Mutations in a minibinder for an Enterobacterales periplasmic protein

Target, a periplasmic protein from Enterobacterales: MKFPTIVLGLSSFIFSGMTLAAETTMQPEAITSALNLNKEQKSELIKLHASAEQCMNNIDAGKYQPKLFLEMIKKGQVDDAVFTQQITIQNELHTQAAHCRITYYTSISNMLTKAQKQKLLEMYQKGQ

Starting binder: QEYFSILDRDFYGLVAKRIAKKYGVPVPPISYISPEEREELFELLLDPDADKETVEATLKAASSQ

Predicted complex (target, then binder):
Amino acid sequence: MKFPTIVLGLSSFIFSGMTLAAETTMQPEAITSALNLNKEQKSELIKLHASAEQCMNNIDAGKYQPKLFLEMIKKGQVDDAVFTQQITIQNELHTQAAHCRITYYTSISNMLTKAQKQKLLEMYQKGQ
Amino acid sequence: QEYFSILDRDFYGLVAKRIAKKYGVPVPPISYISPEEREELFELLLDPDADKETVEATLKAASSQ
């Protein structure tokens, strides 16, 4: 069960009749509208999106076999060597994905003006 | 927090788009993605054994909020 599915329910203002229509007919990039990106920044954002997608594409999950964890559960027996091998691979993949994420966030930060960064920080300090 | 929420929304929209493209599934409108859903999307991105039906269900769940 995905608790906090209830946290998604905190978007109750989003579930007003207008919110659903906006989600169906329009997918605005949250950063563009929230920070009032100028034309040059919007163009740069397209490049940063492509770079982030390429970063994710470079993650090679071919050695990761998550079904092996399920097989241990079914057998009621942990194979310590297989577990260690697979959890190490999983951790490396998570690290690579997290690196893609922070690289993207840092690139966004580098293209923002001082005022835009301050607004982003204020949004963070307000929570949500 | 809101700072992470705005950046995460944008980034995890890209993750969802990448996953949808990889499996040939339509990208649903995703306006908010909970921390738990972000982790699910990461696991799905990294899962070599994911199938189209699971991907479609996961993306639908993420967009239905």
């Amino acid at each position: 069960m995905k608790f906090p599915t209830i946290v998604l329910g905190l978007s109750s203002f989003i579930f007003s009749g207008m919110t659903l229509a906006a989600e169906t007919t329009m997918q605005p990039e949250a950063i563009t509208s929230a920070l009032n990106l100028n034309k040059e920044q919007k163009s740069e954002l397209i490049k940063l999106h492509a770079s982030a997608e390429q970063c994710m594409n470079n993650i090679d999950a071919g050695k990761y076999q998550p079904k092996l964890f399920l097989e241990m559960i079914k057998k009621g027996q942990v194979d310590d060597a297989v577990f260690t091998q697979q959890i190490t691979i999983q951790n490396e993949l998570h690290t690579q994905a997290a690196h893609c994420r922070i690289t993207y966030y840092t690139s966004i930060s580098n293209m923002l003006t001082k005022a835009q960064k301050q607004k982003l920080l204020e949004m963070y300090q307000k929570g949500q | 927090q809101e700072y992470f929420s705005i950046l995460d929304r944008d980034f995890y929209g890209l993750v969802a788009k990448r996953i949808a493209k990889k499996y040939g599934v339509p990208v649903p409108p995703i306006s908010y993605i909970s921390p738990e859903e972000r982790e699910e999307l990461f696991e799905l991105l990294l899962d070599p054994d994911a199938d189209k039906e699971t991907v479609e269900a996961t993306l639908k769940a993420a967009s239905s909020q």

All structures and outcomes here are computed rather than measured, so read each effect on binding as a prediction.

Trial 1. Should D10K bind the target worse than the starting design, which is the current lead?

Result: Yes, it is predicted to bind worse. Binder Asp10 hydrogen-bonds to target His49 and Tyr104 and rests against Ile31. Lysine is longer, positive and unable to accept hydrogen bonds, which probably explains why the variant has no reliable pose. Asp10 stays.

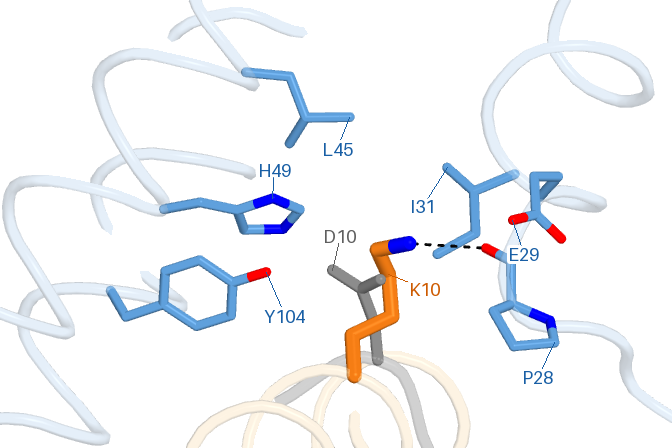
D10K near target Ile31, His49 and Tyr104, with the old side chain gray, the new one orange and target residues blue. Dashes in these pictures mark polar contacts in a single prediction; a bond that most other predictions lack is treated as absent in the text.

Trial 2. Is it correct to say that L46F outperforms the current lead?

Result: Correct, its predicted binding is better. Binder Leu46 touches target Ile59, Leu93 and His94. Phenylalanine keeps these and reaches Ala61 and Tyr64, suggesting that the ring fills this patch more fully. As the pose shifts, binder Glu43 gains hydrogen bonds to target Tyr64 and Gln90. L46F is carried forward.

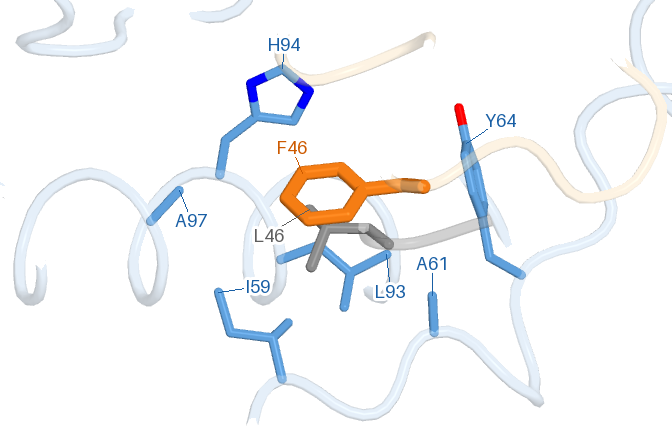
L46F among target Ile59, Ala61, Tyr64, Leu93 and His94.

Trial 3. Does Y3Q/F11E bind less well than the current lead?

Result: Yes, far less well in the prediction, with no dependable pose. Binder Tyr3 touches only target Gly127, while binder Phe11 nestles among target Met56, Cys100, Arg101, Tyr104 and Tyr105. Burying a charge there is plausibly costly, though the mutations are not tested separately. Neither is kept.

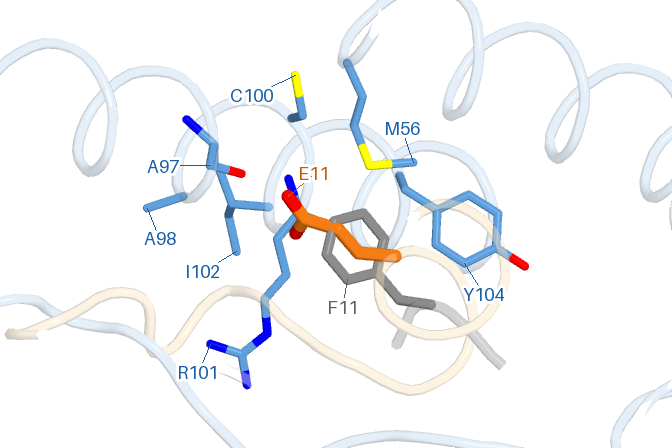
F11E overlaid on the earlier pose, near target Met56, Arg101 and Tyr104.

Trial 4. Does V15Q reduce the binder's hold on the target?

Result: No, the modelled hold is about the same. Valine and glutamine both touch target Met56. Elsewhere, binder Tyr12 gains a hydrogen bond to target Arg101 while binder Glu43 loses one to target His94, changes that may cancel. The current lead stands.

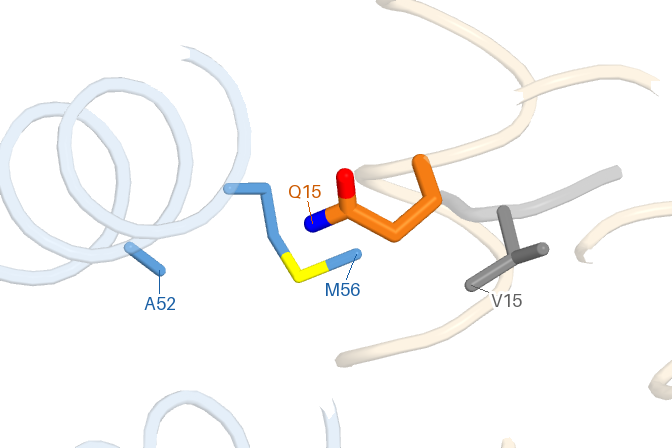
V15Q beside target Ala52 and Met56.

Trial 5. Should Y3H/R18S bind worse than the current lead?

Result: No, it is expected to bind about equally. Binder position 3 leaves target Gly127 and only grazes Tyr124. Binder Arg18 hydrogen-bonds to target Asn57, whereas serine merely brushes Glu53, Met56 and Asn57. Neither original contact seems essential, and the pair is not adopted.

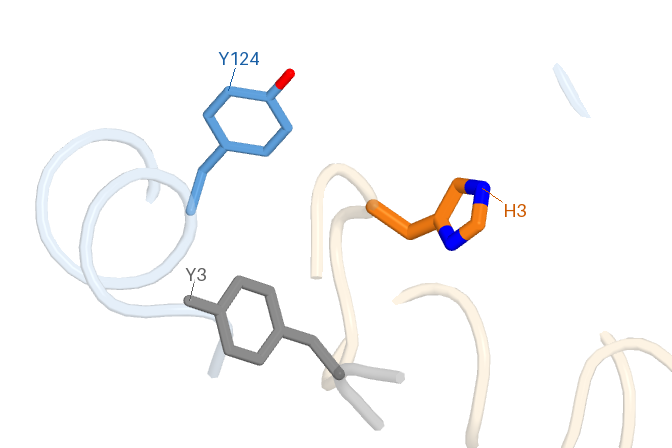
Y3H near target Tyr124, with the old binder overlaid on the new pose.

Trial 6. Is it correct that L7P/E43D outperforms the current lead?

Result: Incorrect, it is predicted to underperform, and its placement is uncertain. Binder Leu7 lies against target Tyr105, Ile108 and Leu120, and binder Glu43 hydrogen-bonds to target Tyr64, Gln90 and His94. Proline may sacrifice hydrophobic packing, and the shorter aspartate may miss its partners. Either could be responsible, and both are dropped.

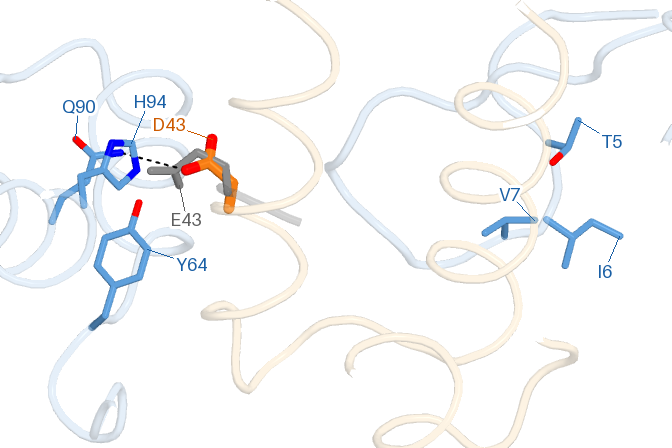
E43D near target Tyr64, Gln90 and His94.

Trial 7. Does F42P bind less well than the current lead?

Result: Yes, computed binding is far worse, and no convincing pose emerges. Phe42, in the binder's second helix, leans on target His94 and Ala97. Proline removes the aromatic ring and lacks the backbone NH that a helix uses, so it probably disturbs both packing and fold. Phe42 stays.

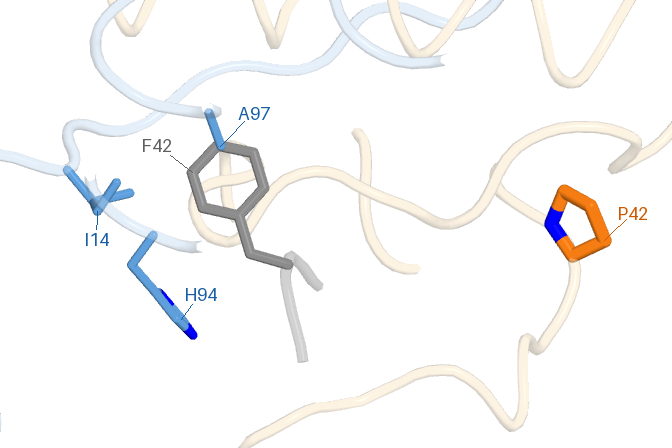
F42P overlaid on the earlier pose, near target His94 and Ala97.

Trial 8. Does D8K/E43K loosen the binder's hold?

Result: Yes, the predicted hold is greatly reduced, with no settled pose. Binder Asp8 forms a salt bridge with target Arg101 and hydrogen-bonds to Tyr105, and lysine would likely repel that arginine. Reversing binder Glu43 also threatens its bonds to target Tyr64, Gln90 and His94, so the blame cannot be apportioned. Both are discarded.

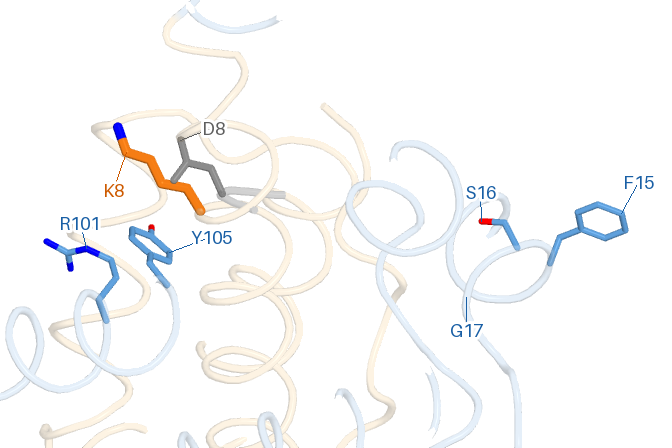
D8K near target Arg101 and Tyr105.

Trial 9. Should D8F bind worse than the current lead?

Result: Yes, far worse by prediction, and the binder cannot be placed reliably. Phenylalanine cannot reproduce the salt bridge from binder Asp8 to target Arg101, and its bulk may crowd this polar site. It is rejected.

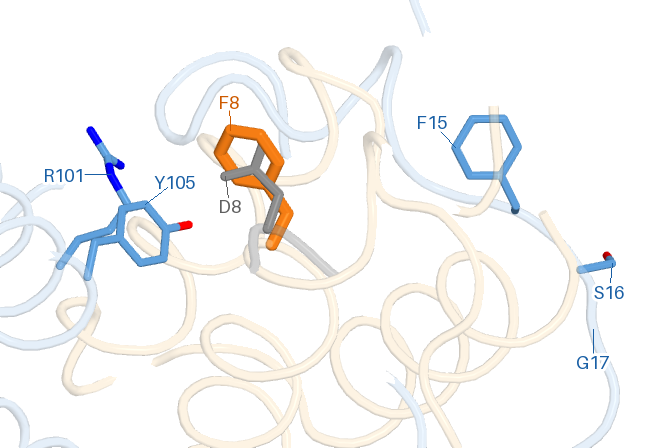
D8F near target Phe15, Arg101 and Tyr105.

Trial 10. Is it correct to say that Y12L outperforms the current lead?

Result: Incorrect, its modelled binding is worse and its pose unresolved. Binder Tyr12 lies against target Arg101. A flat ring with a hydroxyl probably suits arginine's planar, charged end better than branched leucine does. Tyr12 stays.

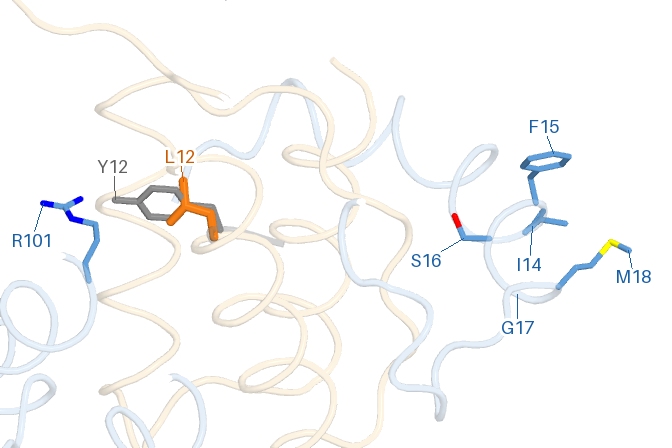
Y12L near target Phe15 and Arg101.

Trial 11. Does R9P bind less well than the current lead?

Result: Yes, it is predicted to bind far less well, without a trustworthy pose. Binder Arg9 only skims target Ala30, so contacts do not explain the loss. More likely, proline distorts the binder's first helix between Asp8 and Asp10. Arg9 stays.

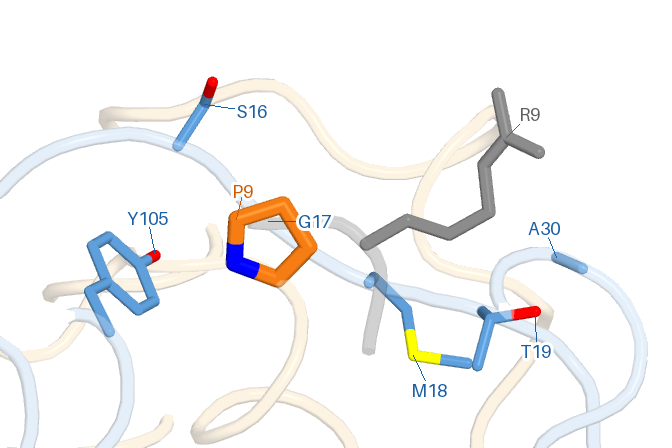
R9P overlaid on the earlier pose, near target Ala30 and Tyr105.

Trial 12. Does D8S reduce the binder's hold?

Result: Yes, the computed hold is reduced and the pose doubtful. Serine lacks the charge that pairs binder Asp8 with target Arg101. Being small and polar may explain why it costs less than phenylalanine. Asp8 is retained.

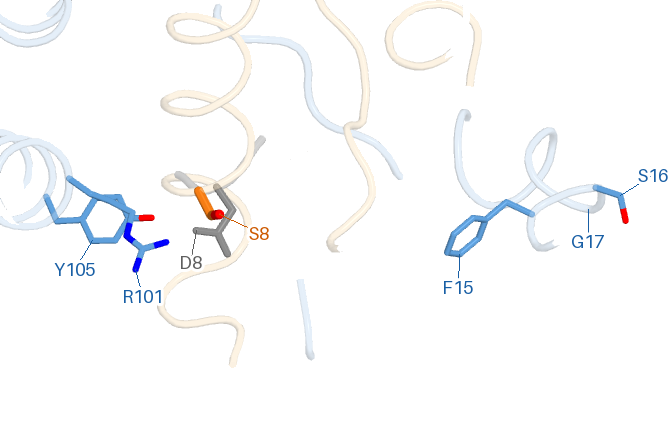
D8S near target Arg101 and Tyr105.

Trial 13. Should D10F/R38E bind worse than the current lead?

Result: Yes, worse binding is expected, and no clear pose appears. Phenylalanine cannot make binder Asp10's hydrogen bonds to target His49 and Tyr104, a likely cause that echoes D10K. Binder Arg38 has no lasting target contact, though its charge reversal could contribute. Neither mutation is kept.

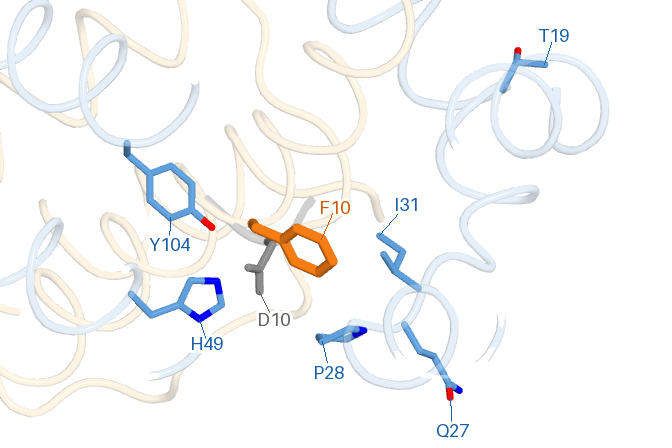
D10F near target Ile31, His49 and Tyr104.

Trial 14. Is it correct that L14M/V15Q outperforms the current lead?

Result: Correct, it is predicted to bind better. Binder Leu14 touches only target His49, while the longer, flexible methionine also reaches Ala52, Glu53 and Tyr104. Binder Gln15 remains against target Met56. Since V15Q alone makes little difference and causes the same changes elsewhere, Met14 probably supplies the gain. Both are carried forward.

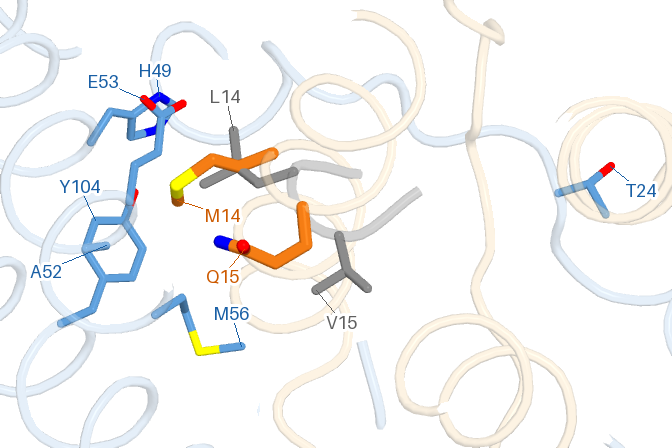
L14M/V15Q near target His49, Ala52, Glu53, Met56 and Tyr104.

Trial 15. Does F46Y/A62I bind less well than the current lead?

Result: No, its modelled binding is better. Binder Tyr46 stays against target Ile59 and Ala61, gives up Tyr64 and Leu93, and now touches Met56 and hydrogen-bonds to its backbone. The added hydroxyl is a plausible cause. Binder position 62 has no consistent target contact before or after, but an indirect effect remains possible. Both join the current lead.

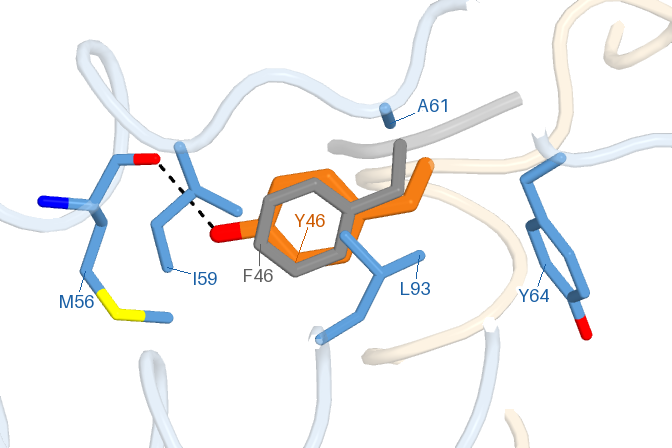
F46Y among target Met56, Ile59, Ala61, Tyr64 and Leu93.

Trial 16. Does R18M weaken the binder's hold?

Result: No, the predicted hold becomes firmer. Binder Arg18 by now touches only target Glu53, and methionine adds Met56, probably a favorable hydrophobic match. The shifted pose brings binder Tyr3 and Ser5 against target Tyr124, although binder Met14 and Tyr46 lose their packing with target Tyr104 and Met56, respectively. R18M is kept.

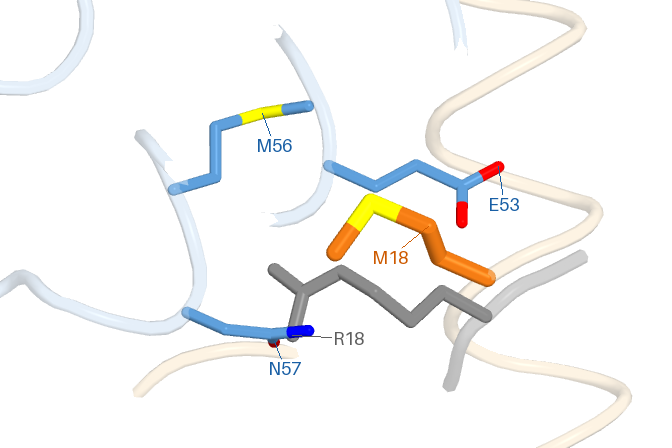
R18M near target Glu53, Met56 and Asn57.

The best design overall carries L14M/V15Q/R18M/L46Y/A62I and is predicted to bind far better than the start, with a confidently modelled interface.

Final binder: QEYFSILDRDFYGMQAKMIAKKYGVPVPPISYISPEEREELFELLYDPDADKETVEATLKAISSQ

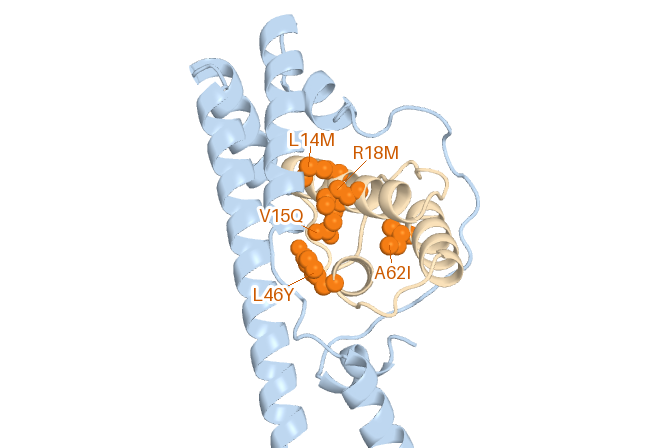
The final complex, with the target pale blue, the binder pale orange and side chains that differ from the start as orange spheres.

On the binder's first helix, the predictions favor aspartate at position 8, facing target Arg101 and Tyr105, and at position 10, facing target His49 and Tyr104. Tyrosine at binder position 12 also suits target Arg101. Hydrophobic Leu7 and Phe11 appear to anchor this helix, though they are changed only in paired mutations. Flexible, nonpolar methionines at binder positions 14 and 18 suit the target helix from His49 to Met56, while position 15 accepts valine or glutamine.

On the binder's second helix, the predictions favor phenylalanine at 42, probably glutamate at 43 for target Tyr64 and Gln90, and an aromatic ring at 46, where tyrosine can bond to the target backbone. They argue against replacing either key aspartate, putting a charge at position 11, or introducing proline into the contacting helices.